User: What chemical problem does this site pose for a binder?

Model: The target, a glycosyl transferase family 1 domain-containing protein from Alistipes, presents a mostly helical surface where aromatic and aliphatic side chains lie among charged ones. A binder has to cover the oily parts while accommodating the charges. Every structure and binding outcome here is computed, and none is measured.

User: The target is: MLRILFSGVDWERKGGEIAVDTVMQLNAAGIRATLYVAGIKDLPQKHRDNPHVKNIGFLNKNIPEQYHQYVQLWQQADILLLPTRAECAGIVYCEAAAYGIPVFTTDTGGIANYVVNGVNGYRLPLTGTGADFANKIKECICKQELPRLSENARRLYKEKLSWPAWSSRFAEIVETYSERENQI

The starting minibinder, 65 residues long, is: GLSPKEELKQQFIEELKYLNTVLAFLVQNAKPEGQIETGRKSSKAFMKAKRKYLTQEQIEEVLAQ

Predicted starting complex, target first:
Amino acid sequence: MLRILFSGVDWERKGGEIAVDTVMQLNAAGIRATLYVAGIKDLPQKHRDNPHVKNIGFLNKNIPEQYHQYVQLWQQADILLLPTRAECAGIVYCEAAAYGIPVFTTDTGGIANYVVNGVNGYRLPLTGTGADFANKIKECICKQELPRLSENARRLYKEKLSWPAWSSRFAEIVETYSERENQI
Amino acid sequence: GLSPKEELKQQFIEELKYLNTVLAFLVQNAKPEGQIETGRKSSKAFMKAKRKYLTQEQIEEVLAQ
């Protein structure tokens, strides 16, 4: 069974309806899949009895029992599906990299900084439907891409999402800005 | 349009927004590295576990496209 994680606090902004349609399309195509919904307090009533949708709710990482549940949720996830309409902060994408989770998301805002097509996931157009996401996921499974995307996600985490990497990138950006400003 | 100086500042701000997100991630995960280092199984074990999502007929159908 494919375990699909959806994580966020705003159902509509994060594309919750597209995520549900994606899991329904996968099951209709004979791929057993379950959508695990984390962070949503008020799951729309029409989805509460859907056997392919598991409402996890909000997990407070400062509470030890809930932190353990949060870690298990990420460790058991096969993919992150986040067909978001907009993204202001990409911490969820950093978390996906840390757990080696391929990401299927939308090409909007600064998401390209976190998800690189064919490397650690795919960014579909904002017009992407549940069928479009399901087809991309099915394609990745059939071509056996998920392990490579997972390995790449962990490589990105180790190379770019550490204190030394952050410090080095910060210094680099400051120096680049100073050099280009002097040339104007 | 933006002046060259305004464009440069905007590019710098966008880079800092990314770094601020990474910083927030690092602070939230300021726990012993072992907890965040519990990663996924090897790609060989992952592939073995995932080959059972499709029937052989379904795999052949996709590859024929």
């Amino acid at each position: 069974m494919l375990r699909i994680l959806f994580s966020g606090v705003d159902w509509e902004r994060k594309g919750g309806e597209i995520a549900v349609d994606t899991v329904m399309q996968l099951n209709a195509a004979g791929i057993r899949a379950t959508l695990y919904v984390a962070g949503i307090k008020d799951l729309p009533q029409k989805h509460r009895d859907n056997p392919h949708v598991k409402n996890i709710g909000f997990l407070n990482k400062n509470i030890p029992e809930q932190y353990h549940q949060y870690v298990q949720l990420w460790q058991q996830a096969d993919i992150l599906l986040l067909p978001t309409r907009a993204e202001c902060a990409g911490i969820v994408y950093c978390e996906a990299a840390a757990y080696g989770i391929p990401v299927f998301t939308t090409d909007t805002g600064g998401i390209a900084n976190y998800v690189v097509n064919g490397v650690n996931g795919y960014r579909l157009p904002l017009t992407g439907t549940g069928a479009d996401f399901a087809n991309k996921i099915k394609e990745c499974i059939c071509k056996q891409e998920l392990p490579r995307l997972s390995e790449n996600a962990r490589r990105l985490y180790k190379e770019k999402l550490s204190w030394p990497a952050w410090s080095s990138r910060f210094a680099e950006i400051v120096e680049t800005y100073s050099e280009r400003e002097n040339q104007i | 349009g933006l002046s060259p100086k305004e464009e440069l500042k905007q590019q710098f701000i966008e880079e800092l927004k990314y770094l601020n997100t990474v910083l927030a991630f690092l602070v939230q995960n300021a726990k012993p590295e072992g907890q965040i280092e519990t990663g996924r199984k090897s790609s060989k074990a992952f592939m073995k576990a995932k080959r059972k999502y499709l029937t052989q007929e379904q795999i052949e159908e996709v590859l024929a496209q």

Does E37H/R51K cost the binder any predicted binding?

Model: No, predicted binding holds, and the starting design remains the parent, the best so far. In the binder's second helix, E37 grazes the target's R154 and Y157, whereas H37 rests against its V71. K51 only brushes the target's M1, and binder Q35 gains a backbone hydrogen bond with target Y67.

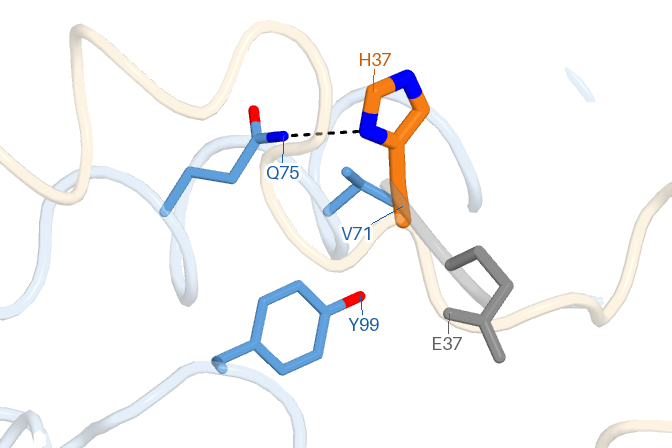
E37H near target V71, Q75 and Y99, with the old binder overlaid on the new pose, the old side chain gray, the new orange and target residues blue. In every panel, a dashed line is a polar contact in that particular model; only those that persist from model to model count as bonds in the text.

User: Would swapping in T21S be an upgrade?

Model: No, it is predicted to be a wash. In the first helix, T21 sits against the target's G90, I91 and Y114 and hydrogen-bonds to that tyrosine. Serine keeps the hydroxyl without the methyl, but the pose is too uncertain to say which contacts survive.

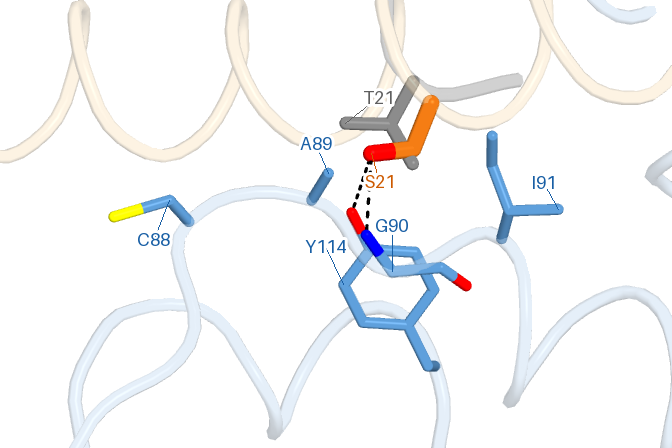
T21S with target G90, I91 and Y114.

User: Is P4E/K5R a gain, a loss or neutral?

Model: Neutral, as modelled. Near the binder's N-terminus, E4 meets target I184 more fully than proline does. R5 keeps lysine's contact with I184 and adds a salt bridge to target E181, perhaps too exposed to water to count for much.

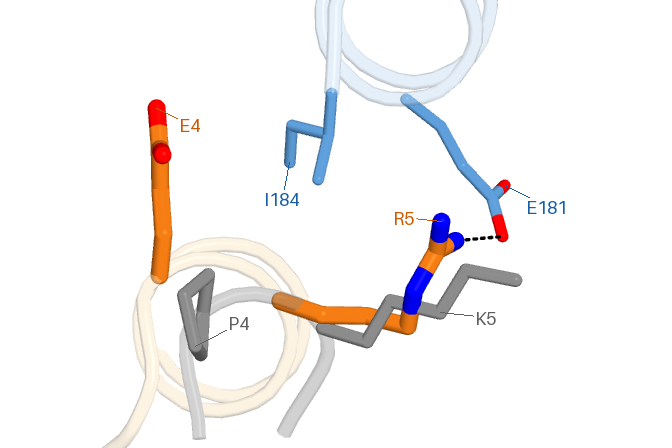
P4E/K5R with target E181 and I184.

User: Would you expect E15K/L16I to loosen the hold?

Model: No, the predicted hold is about the same. In the first helix, K15 replaces a salt bridge to target R169 with a positive charge near R169 and R180. It still lies against target I173, and I16, like leucine, touches target F170. The salt bridge seems dispensable in this parent.

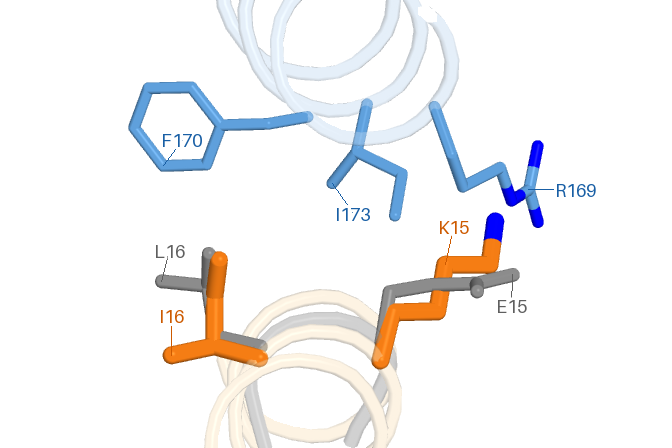
E15K/L16I with target R169, F170 and I173.

User: Would Q10R/T55N bind more weakly than the parent, or more strongly?

Model: Much more strongly, by prediction, and it becomes the parent. Neither position 10 in the first helix nor 55 in a loop makes steady target contact, before or after. The pose shifts, however: second-helix T38 and S42 now meet target W163, and S42 also meets W166. Binder F12, L16 and A24 lose contact with target V174, F170 and I91, respectively. Better coverage of the tryptophans may explain the gain, but neither change can be credited alone.

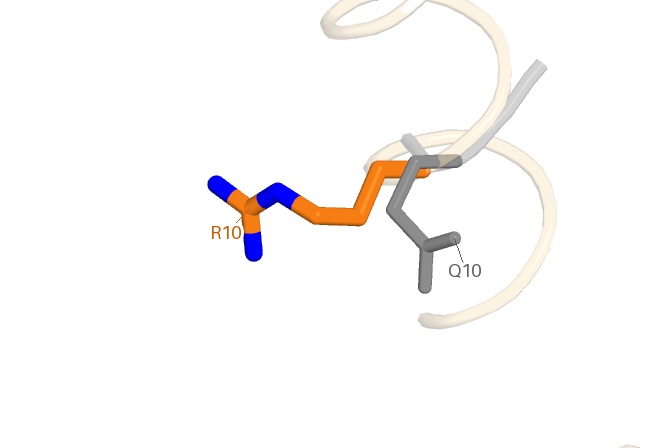
Q10R, with no target residue close enough to draw.

User: Does K50M cost anything in this round?

Model: No, it gains predicted binding and is carried forward. In the current pose, neither lysine nor methionine at this second-helix position steadily touches the target, so contacts don't explain the gain.

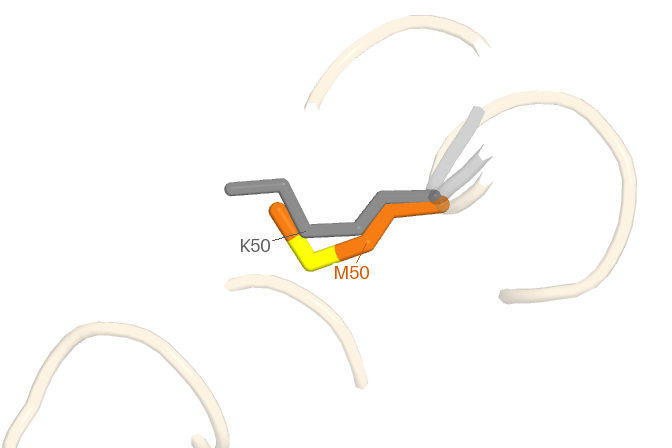
K50M, with no target residue within drawing range.

User: Suppose someone swaps in K31L. Is that an upgrade?

Model: No, the predictions are about level. This binder loop position has no steady contact with either side chain. Binder Q65 picks up target A89, to no evident benefit.

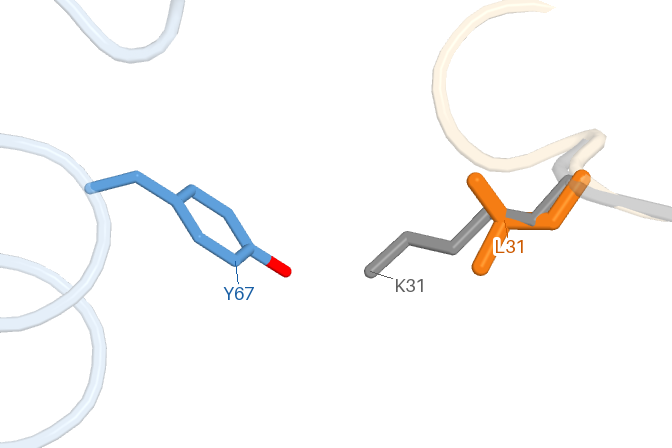
K31L near target Y67.

User: How would you label K31R?

Model: Neutral in the predictions. Arginine keeps the charge and barely reaches target Y67. Since leucine is tolerated too, charge here seems unimportant.

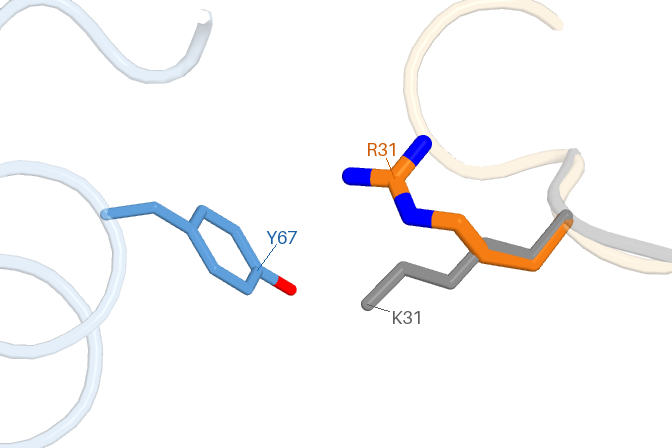
K31R near target Y67.

User: Would P32S/Q35D loosen the hold?

Model: No, it is predicted to tighten it, and this becomes the parent. Loop position 32 makes no steady contact either way, and in the second helix D35 only skims target W163, which Q35 rests against. Serine and aspartate often stabilize the start of a helix, so the benefit might lie within the binder. The contacts don't account for it.

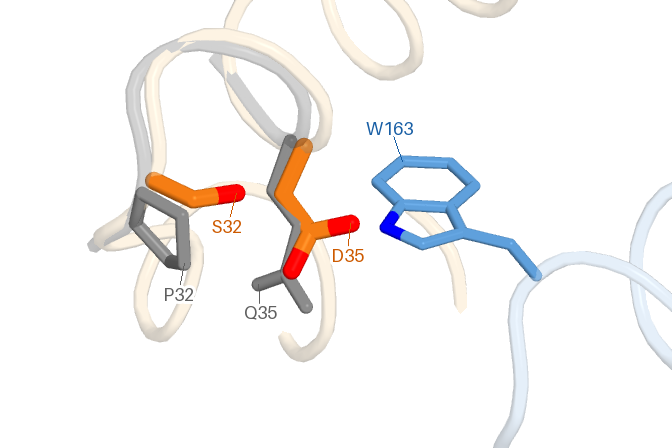
P32S/Q35D with target W163.

User: Is P4F/L26N weaker than the parent, or stronger?

Model: Weaker, the predictions say. First-helix L26 nestles against the target's S162, W163 and W166. N26 keeps only W163 of these and hydrogen-bonds to the backbone of target L161. F4 loses proline's faint touch on target I184. Elsewhere, binder L8 loses target E181 and I184, and T21 its hydrogen bond to Y114, while binder K31 and Y53 gain contacts with target Y67 and S178. A polar amide probably suits the tryptophans less than leucine does, though P4F may contribute.

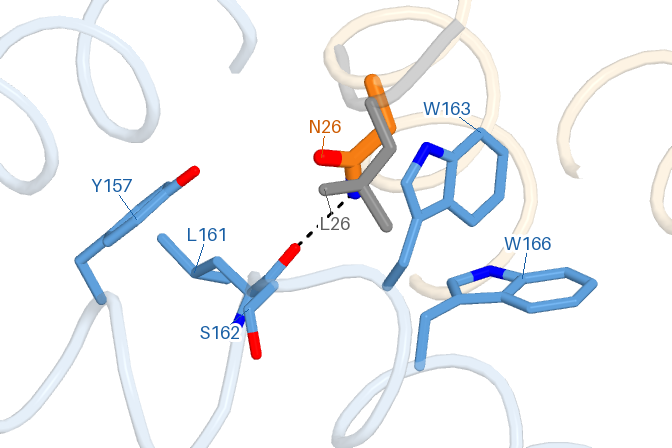
L26N with target L161, S162, W163 and W166.

User: Does K5R/F46L cost any binding?

Model: No, modelled binding holds. R5 again forms a salt bridge with target E181, and hydrogen-bonds to the backbone of I184. In the second helix, L46 covers target W166 and F170 as phenylalanine does, suggesting that a ring is optional. Binder V27 and S42 lose touch with target W163.

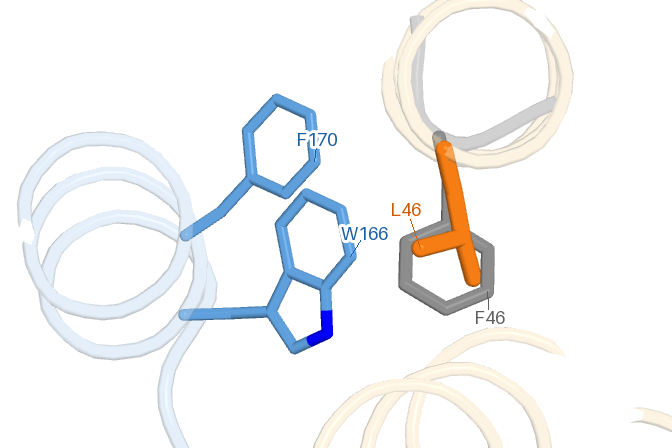
F46L with target W166 and F170.

User: Would L23M/V27Q be an upgrade?

Model: No, more of a wash in the predictions. Both are in the first helix: M23 keeps leucine's contacts with target W163 and W166, and Q27 keeps valine's with W163. Flexible, nonpolar methionine plausibly fills the same space.

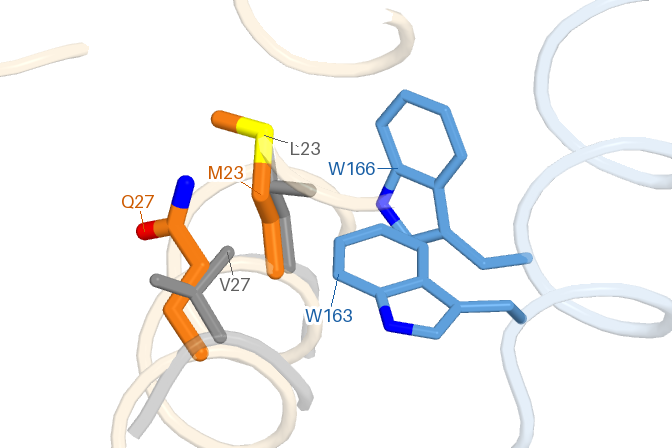
L23M/V27Q with target W163 and W166.

User: Is L23Y/F46A a gain, a loss or neutral?

Model: A large predicted loss. Y23 still touches both target tryptophans, but A46 loses W166 and keeps only F170. Binder L16 also regains target F170. Alanine may leave a gap that leucine or phenylalanine fills, or tyrosine may be too bulky at 23. This round can't separate the two.

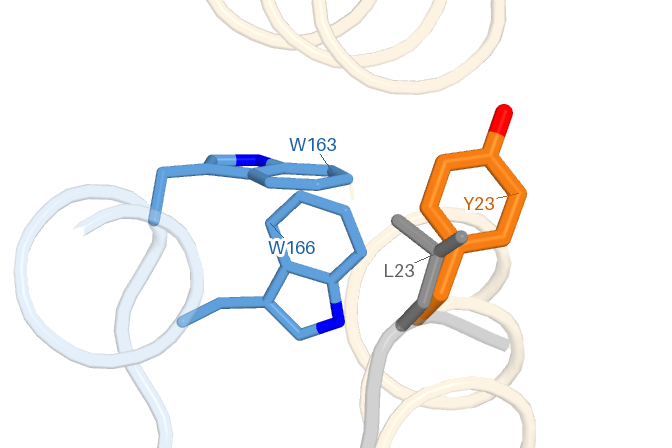
L23Y with target W163 and W166.

User: Would you expect Y53N to loosen the hold?

Model: No, the computed hold barely moves. Both side chains, late in the second helix, lie against target Y177, so that contact apparently needs no ring from the binder.

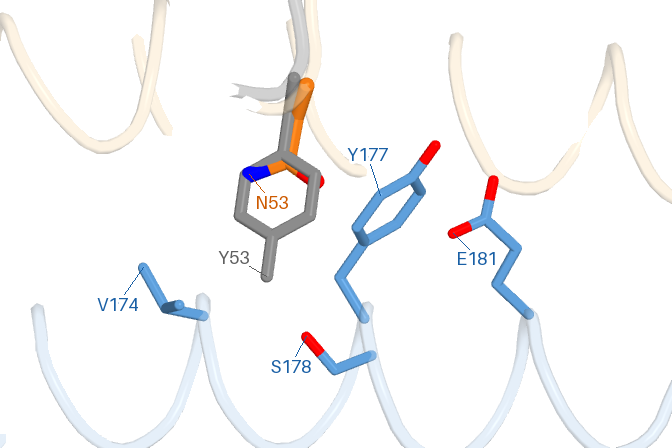
Y53N with target V174, Y177, S178 and E181.

User: Would G34E bind more weakly or more strongly?

Model: About equally, by prediction. Neither residue at the start of the second helix makes steady target contact, so the added charge probably faces water.

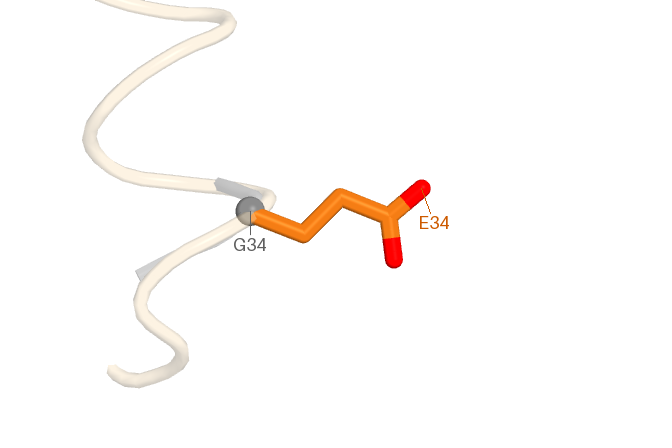
G34E, with no target residue near enough to show.

User: Does F25L cost any binding?

Model: Yes, a great deal of predicted binding is lost. First-helix F25 fits against the target's C94, E95 and Y157. Leucine keeps C94 and touches I91, but loses E95 and Y157. This single change suggests that the pocket needs the ring's reach and flat face, beyond mere hydrophobicity.

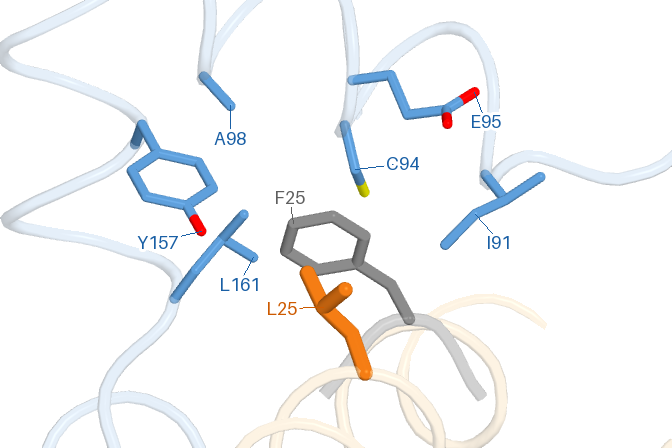
F25L with target I91, C94, E95 and Y157.

User: Which design comes out best?

Model: The one carrying Q10R/T55N, K50M and P32S/Q35D. It is predicted to bind far better than the start, with a confidently modelled interface: GLSPKEELKRQFIEELKYLNTVLAFLVQNAKSEGDIETGRKSSKAFMKAMRKYLNQEQIEEVLAQ

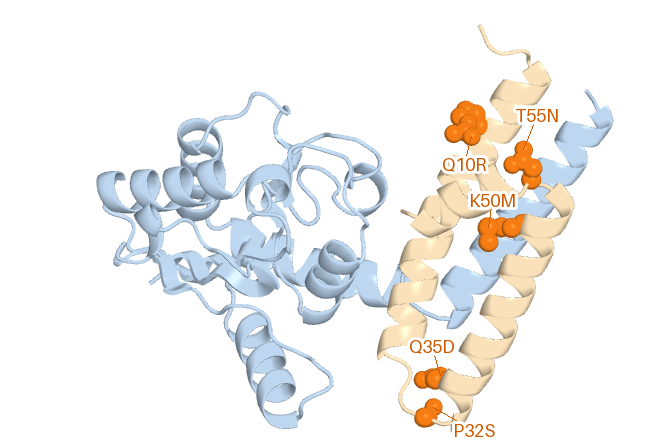
The final complex, target pale blue and binder pale orange, with side chains that differ from the start as orange spheres.

User: What does this target want from a binder?

Model: The predictions favor two helices covering its nonpolar surface. The best-supported need is phenylalanine at binder position 25, against target C94, E95 and Y157. Around target W163, W166 and F170, they favor sizeable nonpolar side chains: leucine at 26, leucine or methionine at 23, and phenylalanine or leucine at 46, with T38 and S42 alongside. Binder L8, F12, Y18, L19 and V22 supply further packing, though no round tests them.

Salt bridges from binder positions 5 and 15 appear optional, and 31, 34 and 53 tolerate the changes tried. The predictions argue against F25L and the pairs P4F/L26N and L23Y/F46A. They also favor looking beyond the contact surface, since every change carried forward leaves a side chain that touches the target faintly at most.